The surface that the binder covered on this MarR family transcriptional regulator from Limosilactobacillus ran across several helices and onto neighbouring strands and loops, mixing charged and polar side chains with exposed hydrophobic ones. The binder was an antibody Fv, with its heavy chain mainly over the helices and its light chain reaching the strands. All structures and outcomes here were inferred from computational predictions, and none was measured.

Target sequence: MKSKRLPTQDYIGPQIKTLSILIEKKMNAQLVANGINLTGTQISILAFLYDHQKTVTQKEIELKFKISHPTVREIIRRLVALNVVETTTSDQDRRQILLMLSTQGQKFMKENLKIIQDPAKKMESRLRDNIRESDYEIFQQVLHQMINNLQ

Starting design: VH: EVQLVESGGGLVQPGGSLRLSCAASGFTVSSFWMNWVRQAPGKGLEWVGEIGSSISDGTTHYAESVKGRFTISRDDSKNSLYLQMNSLKTEDTAVYYCARGNYSGYAYDEEDVYKAPWGQGTTVTVSS VL: DIVMTQTPLSLSVTPGQPASISCKSSQSFKGKSLNRFVNWVLQKPGQSPQRLIYENSFRASGVPDRFSGSGSGTDFTLKISRVEAEDVGVYYCMQEGLLTTFGQGTKLEIK

The predicted pose of the binder on its target:
Amino acid sequence: MKSKRLPTQDYIGPQIKTLSILIEKKMNAQLVANGINLTGTQISILAFLYDHQKTVTQKEIELKFKISHPTVREIIRRLVALNVVETTTSDQDRRQILLMLSTQGQKFMKENLKIIQDPAKKMESRLRDNIRESDYEIFQQVLHQMINNLQ
Amino acid sequence: EVQLVESGGGLVQPGGSLRLSCAASGFTVSSFWMNWVRQAPGKGLEWVGEIGSSISDGTTHYAESVKGRFTISRDDSKNSLYLQMNSLKTEDTAVYYCARGNYSGYAYDEEDVYKAPWGQGTTVTVSS
Amino acid sequence: DIVMTQTPLSLSVTPGQPASISCKSSQSFKGKSLNRFVNWVLQKPGQSPQRLIYENSFRASGVPDRFSGSGSGTDFTLKISRVEAEDVGVYYCMQEGLLTTFGQGTKLEIK
Repeated sequence: MKSKRLPTQDYIGPQIKTLSILIEKKMNAQLVANGINLTGTQISILAFLYDHQKTVTQKEIELKFKISHPTVREIIRRLVALNVVETTTSDQDRRQILLMLSTQGQKFMKENLKIIQDPAKKMESRLRDNIRESDYEIFQQVLHQMINNLQ
Repeated sequence: EVQLVESGGGLVQPGGSLRLSCAASGFTVSSFWMNWVRQAPGKGLEWVGEIGSSISDGTTHYAESVKGRFTISRDDSKNSLYLQMNSLKTEDTAVYYCARGNYSGYAYDEEDVYKAPWGQGTTVTVSS
Repeated sequence: DIVMTQTPLSLSVTPGQPASISCKSSQSFKGKSLNRFVNWVLQKPGQSPQRLIYENSFRASGVPDRFSGSGSGTDFTLKISRVEAEDVGVYYCMQEGLLTTFGQGTKLEIK
């Protein structure tokens, strides 16, 4: 397969996947370099919880991050083991898992917001290098439409 | 200076509609969860609903008493929050406040400088 | 819906004396971190509400240290160690963990 040039190699889908992998690799390396032993996905979930400060459902995480139910459960289990997230069940629906930051998770986010956000801002700036602002805005619109086409 | 200023209140008949505005200054409204809270004459505070920050994609939630009748929206270019109220009832008569959340996943410098502000309120009277 | 129930609904206090306001939630939140969703709000006469205590026990900016919040499970308490004339108003507990709900309010008056 990779030893042959296929017509689909120049399609936008594979190129978007390559970009996503490069972004993730660089972001994870920056987090490690700053002493943070969490993946970019784990940090994004913690930032989402910190932003709202309310309980959220596991389903809301699945929908927000476009991650499968088993994968979200494994991520949550890991975050609970790290004592940065706590879970409980809803009184209204006992099958529904509610998530929130623990006290330690809240403290971690308060103390590390700048360290987390500076690499993300630097990544966004680097992605824009040598791209006109108008072109980038058009790209964002096109990307949004492509996402909507697959929903 | 961090400020929230509500406007658009007034007298309206039952079944009518009214749109409230909340103009924010001193902070970026899309960086925080924003809330509407109301207080009927001589009564306590009642949460009406909320709209999420950019990180939460502007997700809205509503109190059961207003669900289906009220809609919260935000205009980032005007740094403003709105409450569209339809099918108004006499029990909707209240002073309406907008209020900012305390936290943001992206605004790391602003929390320590500001109280979570409340506006001064705008009065809505639903009466025939 | 989480119901927050305050007692007393009215409180008359001699200046310099302590005051205590109780708030009980209709649901228990497991784990100690769930308590941090409880806040206390003060509305002074003729003013907009303002946050007094957040995350169960932290004072908002500018709030005197005579105010303290505590509690766990379903039971939460606001204490004022020495009531002053400027403390008059209506005190609300609220939870923001599962949507947002306010208690009925406790009116504090000076004797």

Numbering is sequential along each chain and follows no antibody scheme. Binder residues are marked heavy or light, and all other numbered residues are the target's.

The first variant changed heavy tyrosine 106 to histidine and light threonine 100 to glutamate. The tyrosine had rested against Gln117 and hydrogen-bonded to it through the backbone, while the threonine had bonded to Lys54. Predicted affinity fell sharply from that of the starting design. No reliable pose emerged, so the damage could not be traced to either substitution.

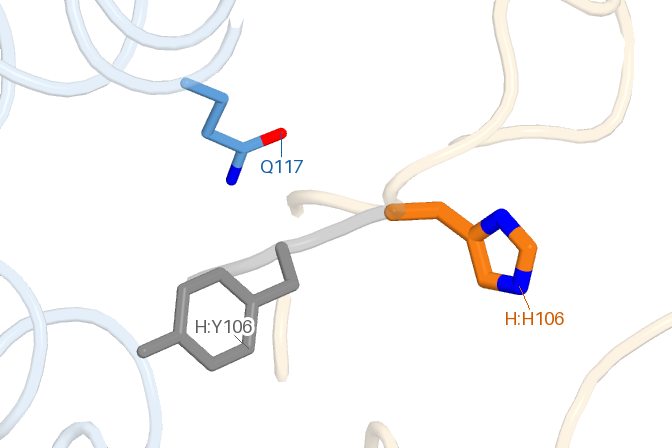
Heavy tyrosine 106 to histidine beside Gln117, overlaid on the earlier pose, with the old side chain gray, the new one orange and the target blue. The close-ups each come from a single predicted structure, whose polar contacts are dashed; the text counts only contacts that most of the models share.

Again from the start, heavy glutamate 50 to arginine was paired with heavy serine 104 to lysine. The glutamate had formed a salt bridge with Lys54 and a hydrogen bond to His52; the serine had only grazed Tyr50, Asp51 and Leu113. This variant came out far behind in the prediction and could not be placed with confidence. A positive charge facing Lys54 was a plausible cause, although the added lysine may have contributed.

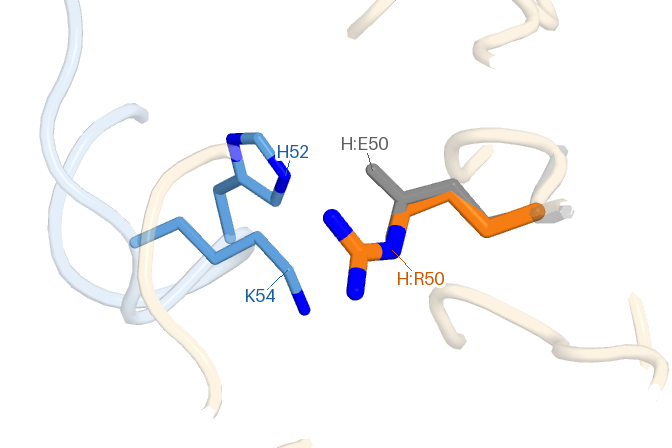
Heavy glutamate 50 to arginine, superimposed on the earlier pose, with His52 and Lys54.

Heavy tryptophan 33 to tyrosine altered a CDR-H1 residue that lay against Asp51 and His52 and hydrogen-bonded to the aspartate. Computed binding went down steeply, leaving the docking uncertain. The smaller phenol probably could not reproduce both the indole's broad face and the position of its hydrogen-bond donor.

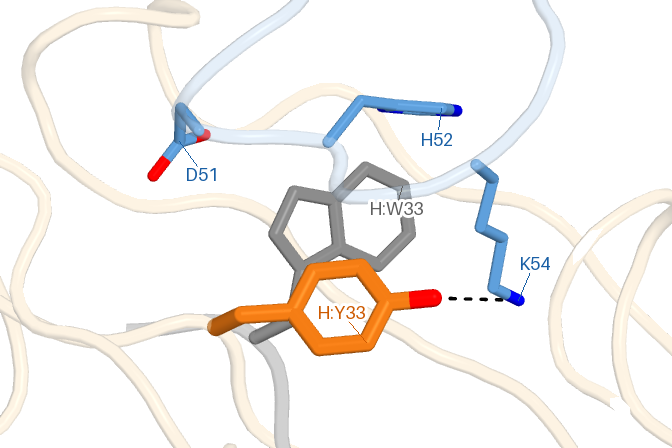
Heavy tryptophan 33 to tyrosine near Asp51, His52 and Lys54.

In CDR-H3, heavy glycine 105 to asparagine added a side chain where the backbone had bonded to Asp51 and Gln117. The result was a large fall in predicted affinity, with no dependable geometry to inspect. One possibility was that a polar amide was poorly accommodated near Ala47 and Leu113.

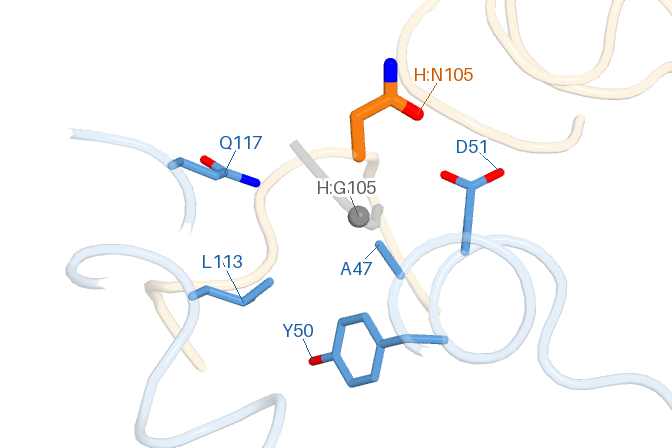
Heavy glycine 105 to asparagine, set on the earlier pose among Ala47, Tyr50, Asp51, Leu113 and Gln117.

Heavy glycine 105 to aspartate came next, together with heavy tyrosine 106 to phenylalanine. Both original residues had engaged Gln117, and the glycine Asp51 as well. The pair finished well behind the start in the prediction, and its contacts could not be assigned. Repulsion between the new carboxylate and Asp51 seemed likely, but the loss of the tyrosine hydroxyl was not tested separately.

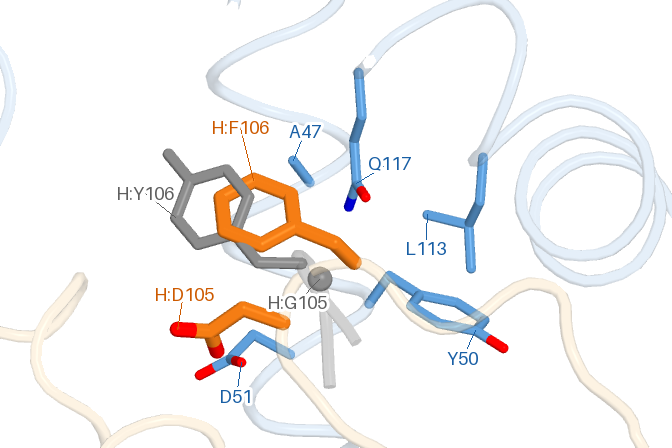
Heavy glycine 105 to aspartate and heavy tyrosine 106 to phenylalanine on the earlier pose, with Ala47, Asp51 and Gln117.

Another variant combined heavy aspartate 57 to isoleucine with light lysine 30 to serine. The aspartate had made a salt bridge with Lys64, whereas the lysine had scarcely reached Thr88. Computed binding dropped a long way, and no convincing complex formed. Losing the salt bridge was the simpler explanation, though the two effects could not be separated.

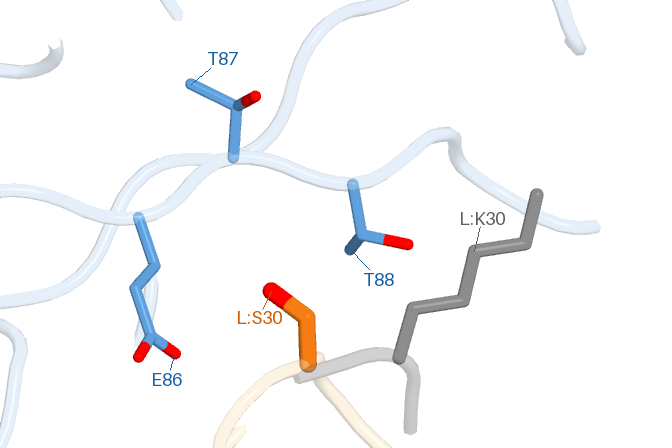
Light lysine 30 to serine beside Glu86, Thr87 and Thr88.

Heavy serine 53 to asparagine lengthened a CDR-H2 side chain that hydrogen-bonded to Asp51. Predicted affinity fell heavily, and the binder's placement became unclear. The short hydroxyl may have fitted the crowded surroundings of Asp51 better than an amide could.

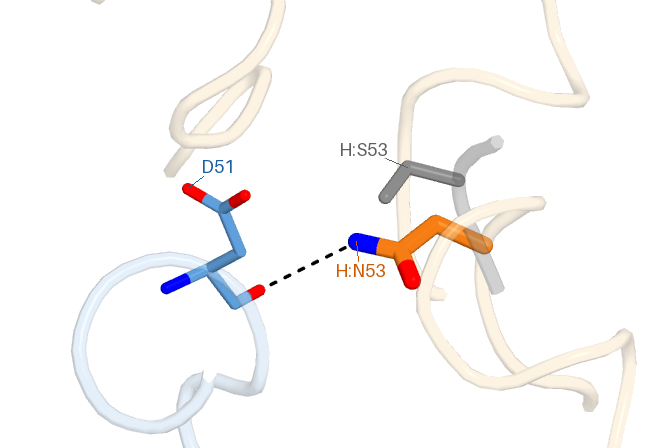
Heavy serine 53 to asparagine next to Asp51.

Heavy tyrosine 103 to histidine was then tried alongside heavy glycine 105 to aspartate. The tyrosine had leaned on Tyr50 and Gln53, close to the glycine's backbone bonds with Asp51 and Gln117. In the prediction this combination trailed far behind the start, without a trustworthy pose. Both variants carrying this aspartate had now fared badly, consistent with charge repulsion, although neither isolated it.

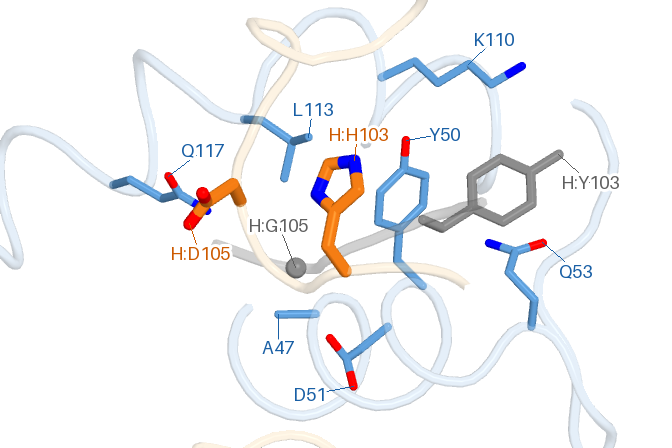
Heavy tyrosine 103 to histidine and heavy glycine 105 to aspartate, overlaid on the earlier pose, with Tyr50, Asp51, Gln53 and Gln117.

In CDR-L1, light leucine 34 to alanine trimmed a side chain that sat against Met100. Predicted affinity rose, and this variant became the current lead. The alanine still touched Met100, light Lys30 gained a salt bridge with Asp91, and the backbones of light Lys32 and light Ser33 bonded to Glu86. Some contacts were lost, including the hydrogen bond from light Arg36 to Gln53 and the main-chain pairing of light Gly97 with Thr55. The smaller residue apparently let the loop settle closer to the strands.

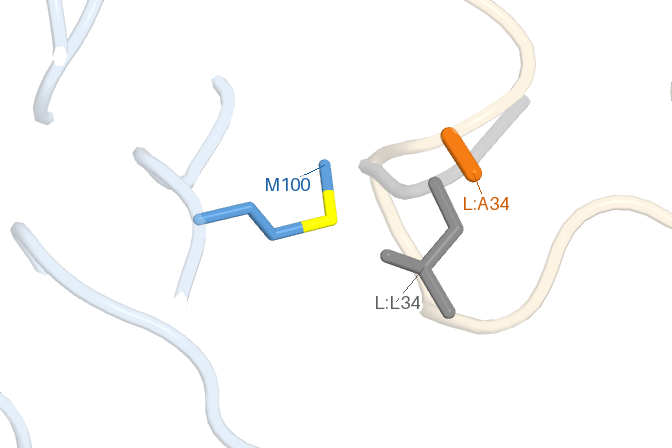
Light leucine 34 to alanine with Met100.

On that background, heavy serine 56 to lysine replaced another hydrogen-bond partner of Asp51. Computed binding went down sharply, and the pose was left unresolved. Although lysine could in principle pair with the aspartate, its length, or the nearby charge of Lys66, may have counted against it.

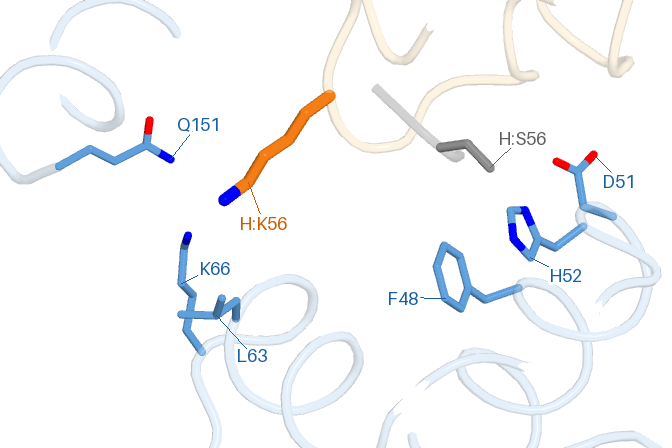
Heavy serine 56 to lysine, placed on the earlier pose near Phe48, Asp51, His52 and Lys66.

Heavy isoleucine 55 to aspartate was combined with light glycine 97 to tyrosine. The isoleucine had contacted Phe48 and Asp51, with a backbone bond to Lys64, while the glycine now only brushed Lys54 and Thr55. The prediction put this variant behind the current lead. The aspartate kept the backbone bond and added a salt bridge with Lys64, but sat close to Asp51, which lost a hydrogen bond from heavy Trp33. The tyrosine lay against Thr55 and bonded to it through the backbone. Like-charge repulsion and the lost packing against Phe48 probably outweighed these gains.

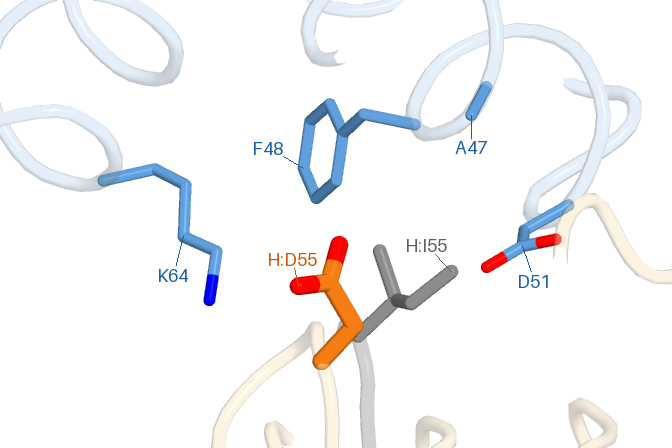
Heavy isoleucine 55 to aspartate among Ala47, Phe48, Asp51 and Lys64.

The same contact with Phe48 and Asp51 was altered by heavy isoleucine 55 to phenylalanine, this time with light glutamate 96 to threonine, at a position on the fringe of Gln53 and Lys54. Computed binding went up, and both substitutions joined light Ala34 in the current lead. The ring spread across Ala47, Phe48, Asp51, Lys64 and Phe65, and the backbone bond to Lys64 survived, while the threonine hardly met Lys54. Fuller coverage of a hydrophobic patch was an attractive explanation, but removing the glutamate's charge could also have helped.

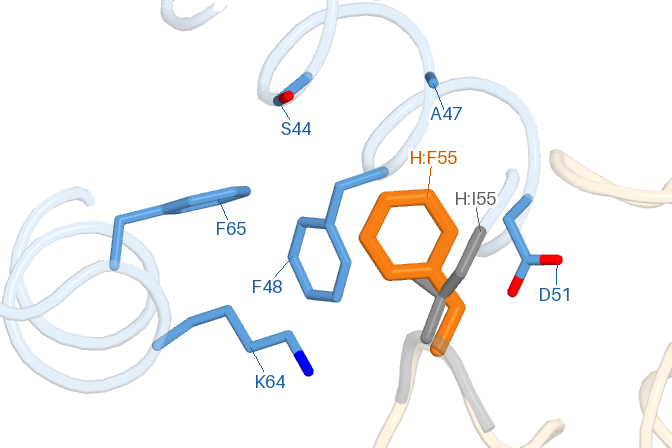
Heavy isoleucine 55 to phenylalanine with Ser44, Ala47, Phe48, Asp51, Lys64 and Phe65.

Heavy serine 53 to asparagine recurred in this new setting, where the serine still bonded to Asp51. Predicted affinity fell relative to the current lead. This time the contacts could be read: the asparagine kept a bond to Asp51, but heavy Trp33 lost its bond to that residue's backbone, heavy Tyr103 left Gln53, and heavy Gly105 let go of Gln117. The larger side chain seemed to hold its partner at its neighbours' expense.

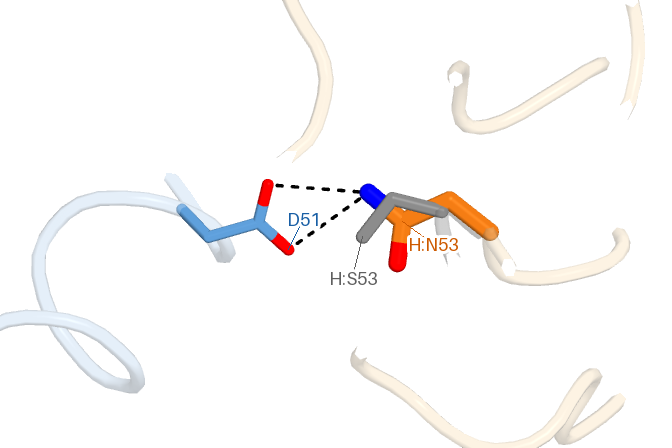
Heavy serine 53 to asparagine, shown with Asp51.

Light serine 33 to histidine changed a residue that hydrogen-bonded to Glu86 and Thr103 and touched Ser102. It came out behind in the prediction. Histidine preserved the bonds to Thr103 and the backbone bond to Glu86, but its side chain merely rested against the glutamate. Losing the hydroxyl's bond to that carboxylate was the likely cost.

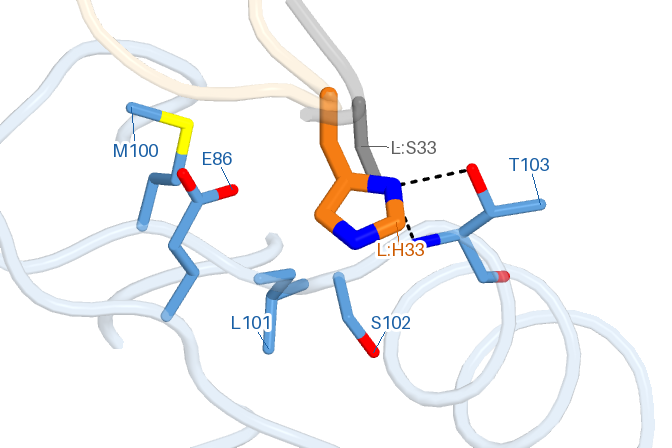
Light serine 33 to histidine beside Glu86, Ser102 and Thr103.

Heavy tyrosine 103 to phenylalanine removed just the hydroxyl from the ring lying against Tyr50 and Gln53. Computed binding declined. The ring left both partners for Lys110, and the hydrogen bond from heavy Tyr114 to Tyr50 disappeared. The hydroxyl may have helped orient the ring in polar surroundings, although no hydrogen bond of its own to the target explained this.

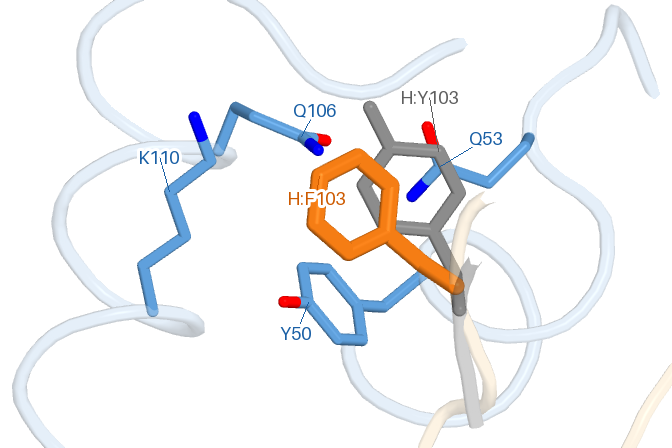
Heavy tyrosine 103 to phenylalanine among Tyr50, Gln53, Gln106 and Lys110.

Heavy glycine 105 to leucine put a hydrocarbon side chain at the position whose backbone bonded to Asp51 and Gln117. Predicted affinity rose, and the substitution was carried into the current lead. The leucine gave up those bonds but packed against Ala47 and Asp51, while heavy Ser56 gained bonds to Asp51 and His52. There was evidently room for a side chain, suggesting that polarity, more than bulk, had troubled asparagine and aspartate. Those had been tried on the starting design, however, so the background may also have mattered.

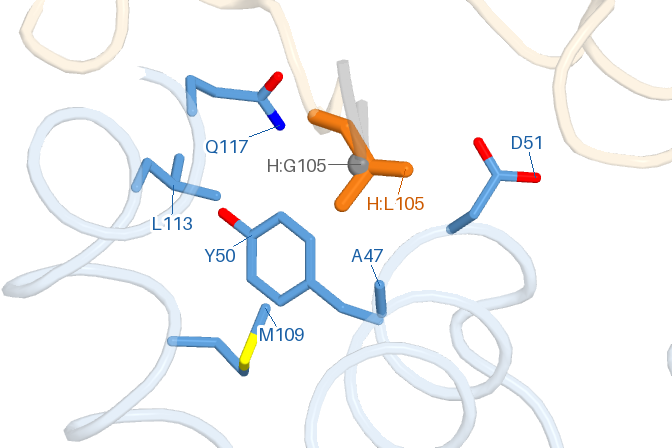
Heavy glycine 105 to leucine with Ala47, Tyr50, Asp51, Met109, Leu113 and Gln117.

In CDR-L2, light glutamate 55 to leucine replaced a side chain that hydrogen-bonded to Gln106 and formed a salt bridge with Lys110. Against the current lead, computed binding went down. The leucine found no lasting contact with the target, presumably because it had little to offer these polar partners.

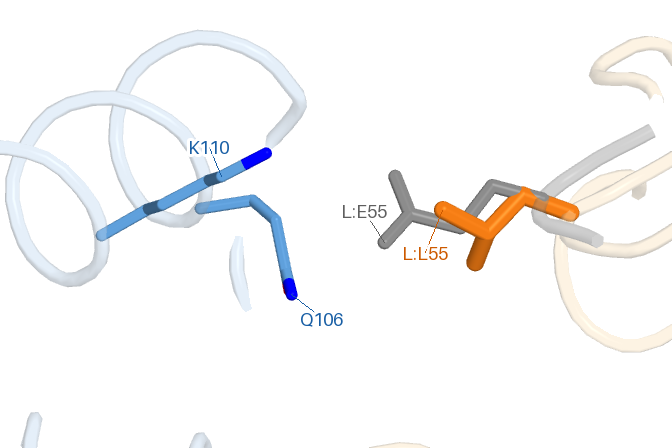
Light glutamate 55 to leucine near Gln106 and Lys110.

The best design overall carried light leucine 34 to alanine, heavy isoleucine 55 to phenylalanine, light glutamate 96 to threonine and heavy glycine 105 to leucine. It came out far ahead of the start in the prediction, with an interface modelled at moderate confidence.

Final design: VH: EVQLVESGGGLVQPGGSLRLSCAASGFTVSSFWMNWVRQAPGKGLEWVGEIGSSFSDGTTHYAESVKGRFTISRDDSKNSLYLQMNSLKTEDTAVYYCARGNYSLYAYDEEDVYKAPWGQGTTVTVSS VL: DIVMTQTPLSLSVTPGQPASISCKSSQSFKGKSANRFVNWVLQKPGQSPQRLIYENSFRASGVPDRFSGSGSGTDFTLKISRVEAEDVGVYYCMQTGLLTTFGQGTKLEIK

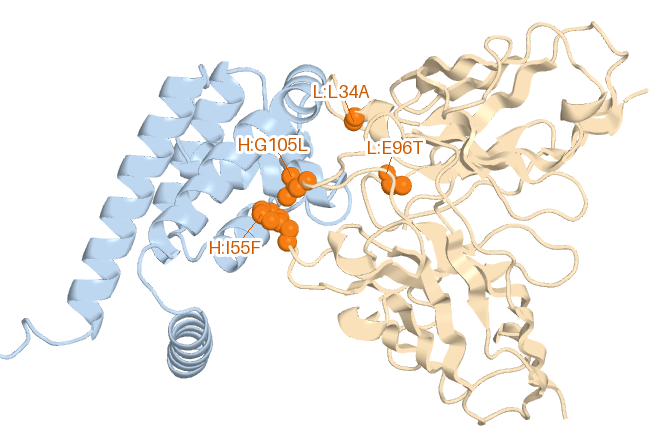
The whole final complex, with the target pale blue, the binder pale orange and the side chains that differ from the start as orange spheres.

Taken together, the predictions favored a binder centred on Asp51 and His52, with the indole of heavy Trp33 and the small hydroxyls of heavy Ser53 and heavy Ser56 supplying hydrogen bonds. Beside these, they favored hydrophobic side chains, heavy Phe55 over Ala47 and Phe48 and heavy Leu105 against Ala47, with heavy Tyr103 kept against Tyr50 and Gln53. Acidic residues suited the target's lysines: light Glu55 at Lys110 and, on the weaker evidence of paired substitutions, heavy Glu50 at Lys54 and heavy Asp57 at Lys64. Along the strands the preference was for small residues, light Ser33 at Glu86 and light Ala34 at Met100. The predictions argued against adding negative charge near Asp51, enlarging the hydrogen-bonding serines, placing a polar side chain at heavy position 105, removing those acidic partners, or treating one aromatic ring as interchangeable with another.